# A nanobody against a Gemmobacter HdeA/HdeB family protein

The target was an HdeA/HdeB family protein from Gemmobacter. Its site was a mostly helical surface, with hydrophobic side chains bordered by charged residues and loops.

Target sequence: MRQILRATATLAAILLSVGPAAAAPSGAEICKKMIREGRANGMDQRKCLCAHRLAEATLDDDITALLFDSWYRGVNNMSAIERLPNQSRVKKQIATMALTLETRCK

Starting nanobody: QWQLVESGGGLVQAGGSLRLSCTASGFNFSGDNNGWYRQTAGNEREWVAFISSDSSSLYADSVKGRFTISRDNAKNTVYLQMNSLKPEDTAVYYCATVDLLFFHFRSWGQGTPVTVSS

This is the structural model for those sequences.
């Protein structure tokens, strides 16, 4: 019968990141991590949260996914952003956020 | 200390041309995103032109076909060539470098005023 092959070798991969996957970090967690790690360029929590809300209001989700990953992990996703579809859209939204950030998030 | 200095503004008649310059000192902005913005009295600044890190450019609809942004990395300078100027182009012009990934928005110098007379 077909029960001859029994692979009983079970490899338990011990992963350092055992915590719950799934949810993207909140703006509060992103900002706290950036400030703690010295990547907020002198912004406090209030100003960083303002920037995070402005990004959500100004940028499409494909852009914010890469931007917030950069903020949280400290990695440079610029080349990935520059490969997103419809670069006219991407550049207009980035220019709009940059202008609005300076005036709205003082 | 780093700074941005805008220059090249002045008084010009409608239909004329000007070339604005934005020179960085204290840092090198090659490979950055750069923008030109303008502000009229009593209004918020508005975006005019953008040159990305890969040197592609984009323009506001009101200036498309008349204005050209360019960059000379050897001179650490961004230019705005303004042709076919209209009285509506009268404003103070500002440049900026923009890097939202790490909040490297190296903002505005004093600006360079442009007046277009009819």

All structures and binding outcomes were predictions, and none was checked by experiment. Residues were numbered sequentially along each chain, without an antibody numbering scheme.

In the starting model, the binder's CDR3 spread hydrophobic side chains around target Trp71 and Ile94, while CDR2 faced target Glu82, Ser88 and Lys91. Framework residues Tyr37, Arg45 and Trp108 gathered around target Leu99. Each variant was compared with the parent sequence, meaning the best design at that point.

## CDR2, its surroundings and the hydrophobic stretch of CDR3

The N33D and F50Q variant was predicted to bind worse than the starting sequence and was dropped. Binder Phe50 in CDR2 had rested against target Lys91, Ile94 and Ala95, while Asn33 in CDR1 only grazed target Met78. The variant could not be placed reliably. Losing an aromatic ring over a hydrophobic patch was a plausible cause, though the replacements were not separated.

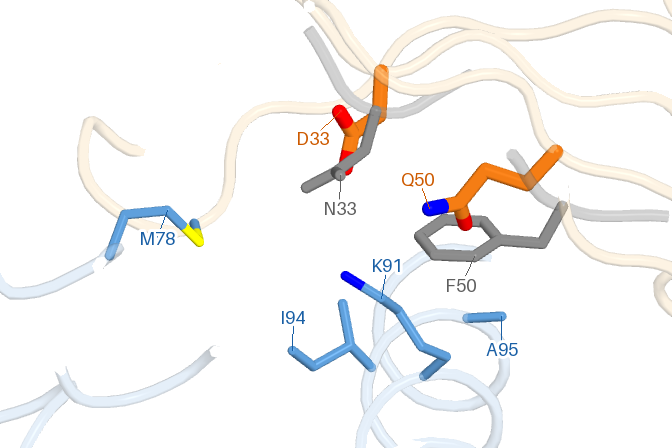
Binder F50Q and N33D, with old side chains in gray, new ones in orange, and target Met78, Lys91, Ile94 and Ala95 in blue. In every panel, a dashed line is a polar contact in that particular model; only those that persist from model to model count as bonds in the text.

The computed outcome of L100M with F105W, both in CDR3, was no real change in binding, so the parent sequence stayed. Binder Met100 kept leucine's contacts with target Ile94 and Met97 and its backbone hydrogen bond to Trp71, and also reached Leu67. Binder Trp105 stayed on target Glu102 and traded Ala98 for Leu101. This surface appeared to accept similar hydrophobic side chains without rewarding them.

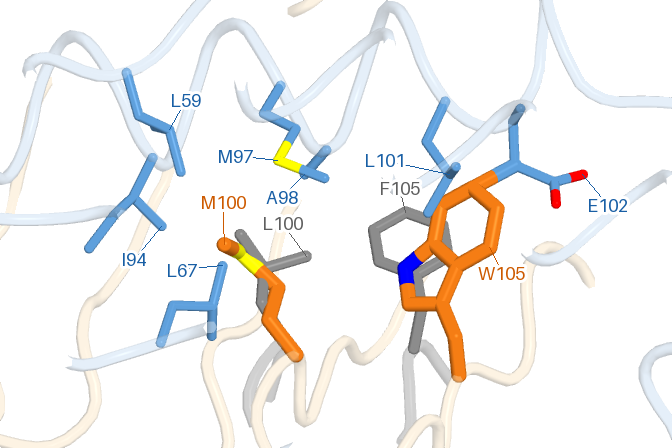
Binder L100M and F105W with target Leu67, Ile94, Met97, Ala98, Leu101 and Glu102.

The CDR2 replacements S53R and L58T compromised predicted affinity and were not kept. Binder Ser53 had formed a hydrogen bond to target Glu82, and binder Leu58 had lain across target Ser88, Lys91 and Lys92. No dependable complex emerged. Arginine may have been too long despite its complementary charge, or threonine too short to cover the helix.

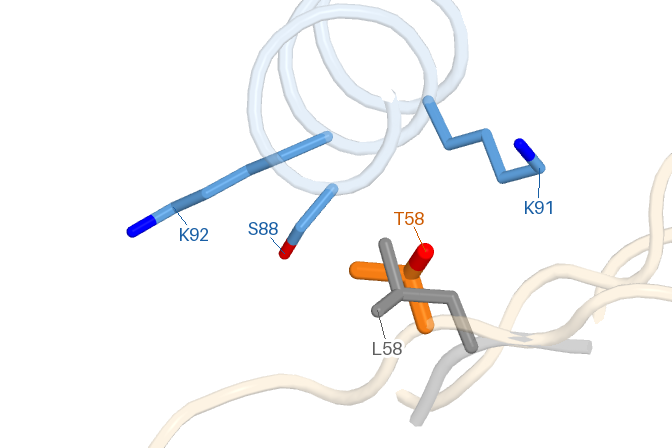
Binder L58T with target Ser88, Lys91 and Lys92.

Set against the parent sequence, L101Y with F103Y roughly matched it in modelled binding and was not adopted. Binder Leu101 had touched target Leu67, Asn76 and Met78, but tyrosine kept only Asn76. Binder Tyr103 retained the ring's place among target Met34, Met43, Ala51 and Trp71 and added target Leu101, while losing the backbone hydrogen bond to Asn41. Gains and losses may have offset each other.

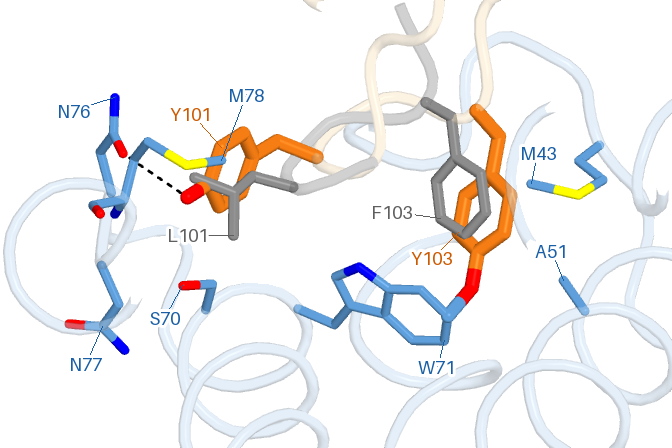
Binder F103Y and L101Y with target Met43, Ala51, Trp71, Asn76 and Met78.

The L58E and F103L variant was predicted to bind better and became the parent sequence. Binder Glu58 kept leucine's contacts and added a hydrogen bond to target Ser88, placing a negative charge near target Lys91 and Lys92. The smaller binder Leu103 still met target Met34, Met43 and Trp71, but gave up Ala51 and the backbone bond to Asn41.

Elsewhere, binder Asp61 gained a salt bridge to target Lys92, and binder Ser53 a backbone hydrogen bond to target Glu82. Better polar pairing offered a likely explanation, although neither replacement was tested alone.

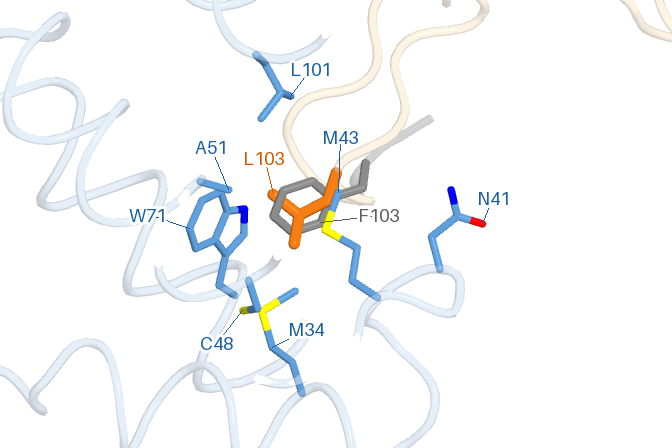
Binder F103L with target Met34, Asn41, Met43, Ala51 and Trp71.

## The CDR2 turn and the near side of CDR3

The outcome of D54E with L100I was a loss of predicted binding, and the pair was discarded. Binder Asp54 had sat against target Glu82 despite their like charges. The longer Glu54 hardly reached it, and binder Ser53 lost its backbone bond there. At binder position 100, isoleucine touched target Leu67 and Ile94 and kept the bond to Trp71, but no longer met Met97. Either disturbance could have contributed.

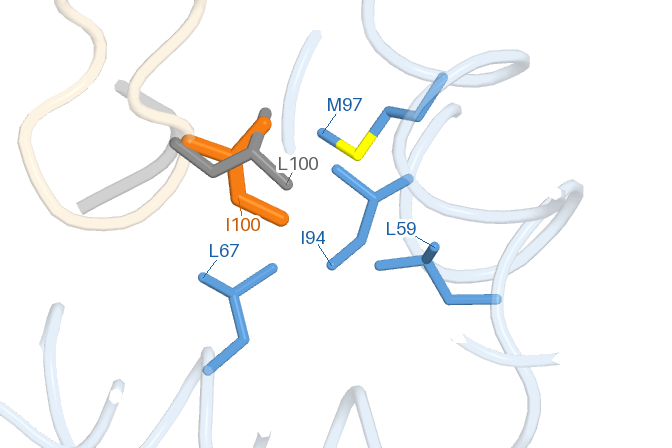
Binder L100I with target Leu59, Leu67, Ile94 and Met97.

The S52G and L100Y replacements weakened expected affinity, leaving the parent sequence unchanged. Binder Ser52 had only skimmed target Glu82 and Lys91, whereas binder Leu100 had fitted against target Ile94 and Met97. The new arrangement was too uncertain to interpret. Tyrosine might have crowded that space, or glycine might have loosened the CDR2 turn.

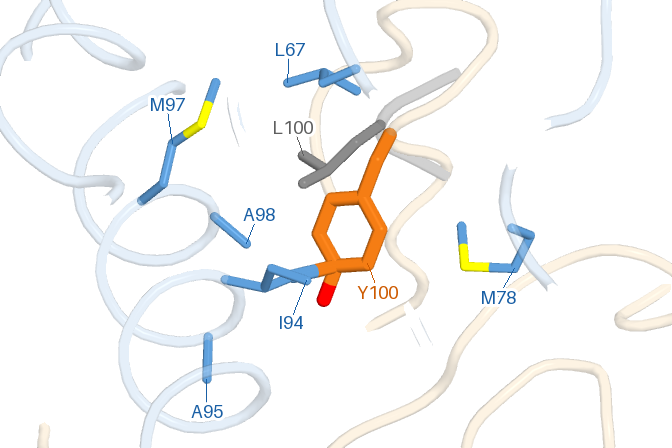
Binder L100Y with target Leu67, Met78, Ile94 and Met97.

In predicted binding, S56T with V98Q fell far below the parent sequence and was dropped. Binder Ser56 had formed a hydrogen bond to target Lys91, and binder Val98 had made a small hydrophobic contact with target Ala98. No trustworthy placement was found. A longer, polar glutamine may have suited that contact poorly, and threonine's extra methyl may have disturbed the turn.

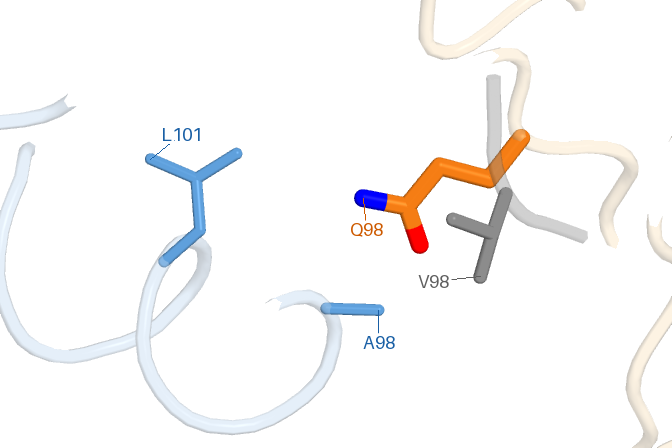
Binder V98Q with target Ala98 and Leu101.

The S57Y and L100I variant was expected to bind about as well as the parent sequence, which was retained. Binder position 57 only brushed target Lys91, whether serine or tyrosine. Binder Ile100 again met target Leu67 and Ile94 while missing Met97. Its tolerance here suggested that D54E had driven the earlier loss, unless Tyr57 was compensating.

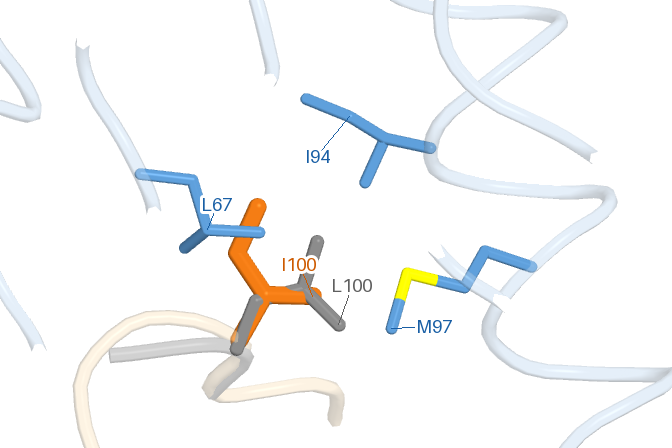
Binder L100I with target Leu67, Ile94 and Met97.

## CDR3 and the target's loops

The outcome of F102R with H104D was a large gain in predicted binding, and both replacements entered the parent sequence. Binder Phe102 had lain at the fringe of target Arg39 and Asn41, and arginine remained peripheral, also brushing Ala40. Binder Asp104 stayed against target Asn41 but lacked histidine's hydrogen bond. Framework Tyr37 gained contact with target Ala95, while binder Glu58 lost contact with target Lys92.

These contacts did not explain so large a gain. Exchanging a little-used aromatic ring and a histidine for charged side chains may have suited a loop edge exposed to water.

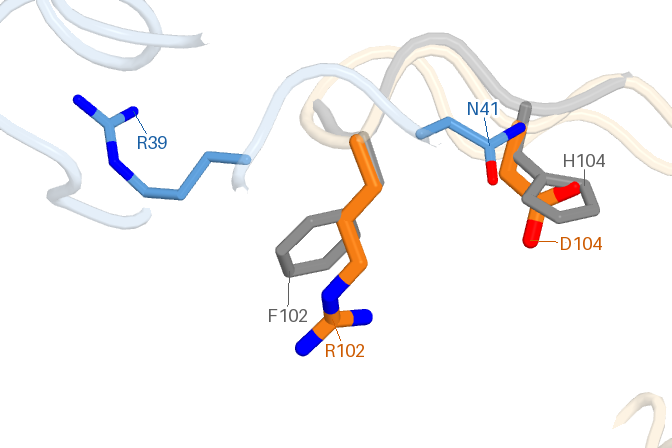
Binder F102R and H104D with target Arg39 and Asn41.

The L101F and F105Y replacements boosted modelled affinity and were carried forward. Binder Leu101 had by then contacted target Asn76 and Met78, and phenylalanine extended this to Ser70, Gly74 and Val75. Binder Tyr105 kept target Leu101, left Ala98 and added Met43 and Glu102, while binder Asp104 slipped off target Asn41. The rings seemed to cover more surface, though their shares of the gain were unknown. Tyrosine at binder position 101 had made little contact in an earlier background, so an aromatic ring alone was apparently not enough.

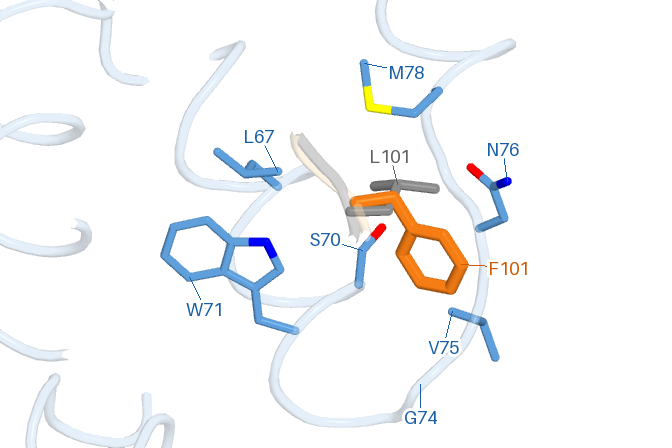
Binder L101F with target Ser70, Gly74, Val75, Asn76 and Met78.

## Around target Glu82 and Lys91

The S52T and D54L variant was predicted to bind far worse and was set aside. Where serine had scarcely touched, binder Thr52 met target Met78, Glu82 and Lys91, with a hydrogen bond to Glu82. Binder Leu54 removed the like-charge pairing and spread over target Met78, Ser79 and Glu82. However, binder Ser53 lost its backbone and side-chain hydrogen bonds to target Glu82, and binder Leu100 left target Met97. The added contacts apparently could not make up for those displaced.

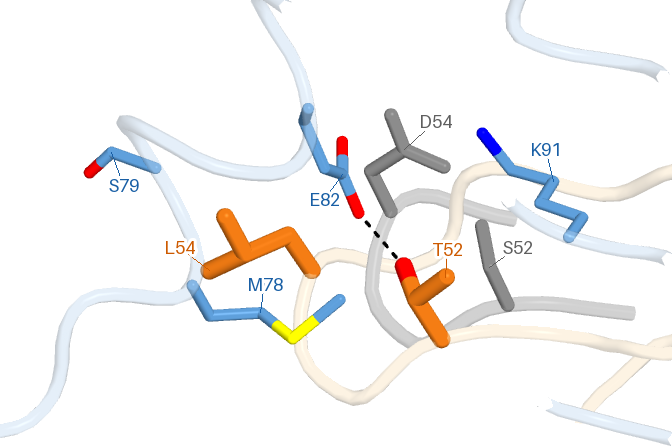
Binder S52T and D54L with target Met78, Ser79, Glu82 and Lys91.

The outcome of S53I with S57T was a large loss of computed binding, so neither was kept. Binder Ile53 preserved the backbone bond to target Glu82 but had no hydroxyl for serine's side-chain bond. Binder Thr57, like serine, only grazed target Lys91. A hydrophobic group beside a carboxylate was a plausible cost, although Thr57 might also have altered the loop's shape.

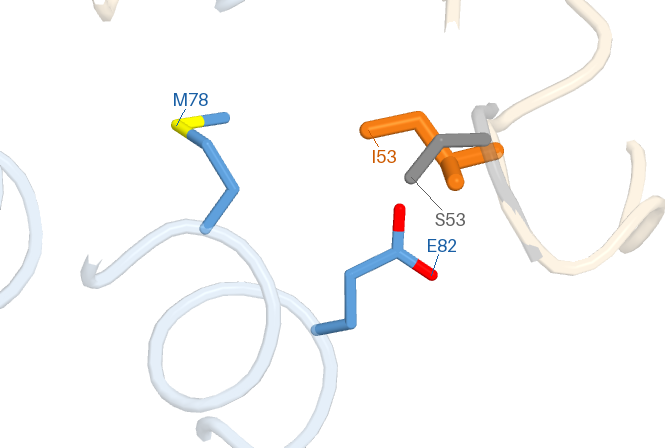
Binder S53I with target Met78 and Glu82.

The S53I and D54L replacements severely compromised predicted affinity and were dropped. Binder Ile53 lay against target Met78, with none of serine's hydrogen bonding to Glu82. Binder Leu54 took aspartate's place against target Glu82, giving that charge a nonpolar neighbour, and binder Glu58 lost its bond to target Ser88. New hydrophobic contacts in CDR3 did not appear to offset these polar losses.

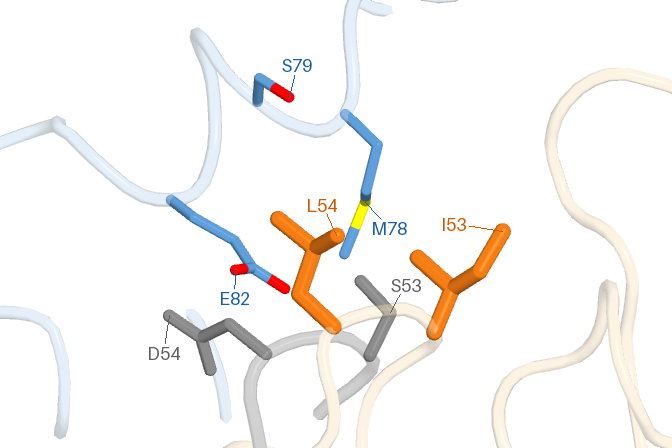
Binder D54L and S53I with target Met78, Ser79 and Glu82.

Compared with the parent sequence, N33Y with S52T underperformed in modelled binding and was not adopted. Both original side chains had been marginal to the interface. Binder Tyr33 now pressed against target Met78, Glu82, Lys91 and Ile94, and binder Thr52 against Glu82. Meanwhile, target Glu82 lost its hydrogen bonds to binder Ser53 and its contact with binder Asp54, suggesting that the added bulk displaced the turn.

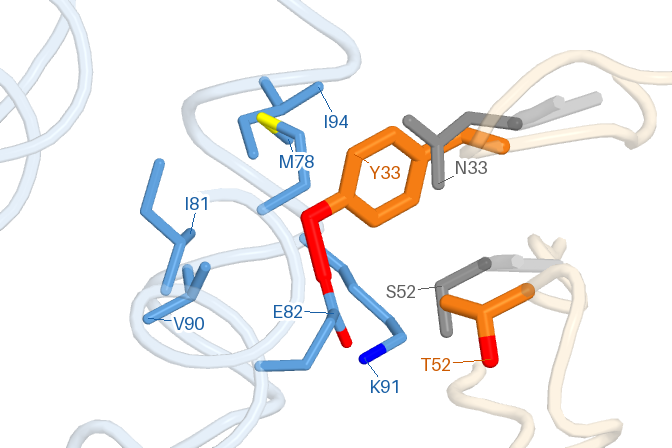
Binder N33Y and S52T with target Met78, Glu82, Lys91 and Ile94.

The S52T and S57T variant was expected to bind far worse, and the parent sequence stood. Binder Thr52 made firmer contact with target Lys91 than serine had, while Thr57 stayed peripheral. Target Glu82 lost the backbone bond from binder Ser53 and the contact with Asp54, and binder Ser56 lost its bond to target Lys91. Even small branched side chains seemed able to distort this turn.

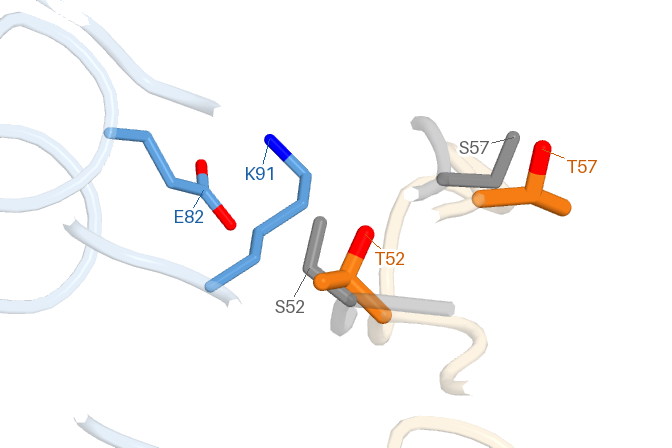
Binder S52T and S57T with target Glu82 and Lys91.

The outcome of D54L with S57T was a large loss of predicted binding, and the pair was discarded. Binder Leu54 extended aspartate's contact with target Glu82 to Met78 and Ser79, while binder Thr57 remained at the edge of target Lys91. Hydrogen bonding to target Glu82 shifted from binder Ser53 to Ser52 and Ser56, and binder Glu58 lost its bond to target Ser88. The rearranged network was apparently a poor substitute, even with the charge repulsion removed.

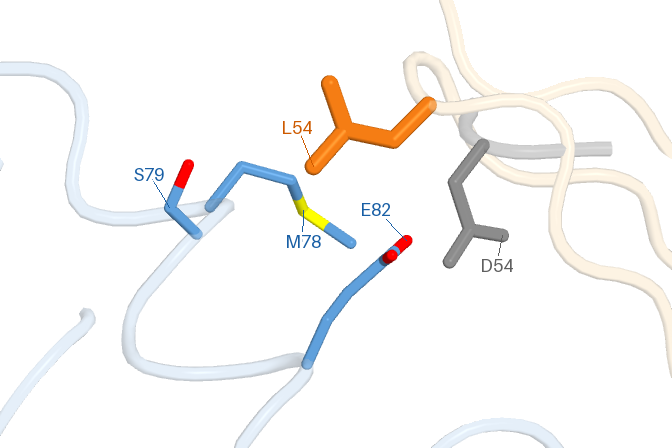
Binder D54L with target Met78, Ser79 and Glu82.

## The whole interface

The best design carried L58E, L101F, F102R, F103L, H104D and F105Y. It was predicted to bind far better than the start, and its interface was modelled with confidence.

Final sequence: QWQLVESGGGLVQAGGSLRLSCTASGFNFSGDNNGWYRQTAGNEREWVAFISSDSSSEYADSVKGRFTISRDNAKNTVYLQMNSLKPEDTAVYYCATVDLFRLDYRSWGQGTPVTVSS

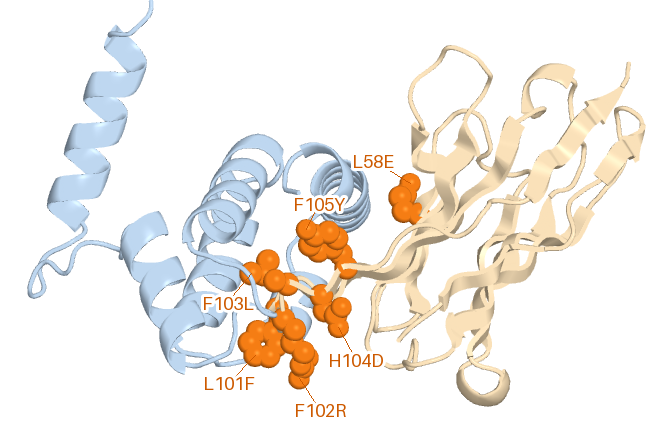
The final complex, with the target in pale blue, the binder in pale orange and side chains that differ from the start as orange spheres.

The predictions favored a hydrophobic CDR3 with a charged edge. Binder Leu100 sat against target Leu67, Ile94 and Met97, where methionine and isoleucine also appeared tolerable. Binder Phe101 covered the target loop around Asn76, Leu103 met target Met34, Met43 and Trp71, and Tyr105 reached target Met43, Leu101 and Glu102. Binder Arg102 and Asp104 were favored as a pair despite little direct contact. Binder Phe50 and Val98 lay along the target helix bearing Ala95 and Leu99, as did the untested framework residues Tyr37, Arg45, Trp47 and Trp108. Variants with glutamine at binder position 50 or 98, or tyrosine at 100, fared worse.

In CDR2, the predictions favored precise polar contacts: binder Ser53 to target Glu82, Ser56 to target Lys91, and Glu58 to target Ser88, with binder Ser52 and Asp54 left in place. They disfavored every variant that changed binder position 52, 53 or 54 or put threonine at 57, though these replacements always came in pairs. The pattern argued against adding bulk, branching or hydrophobic groups within this turn, even when doing so added contacts or removed an apparent charge clash.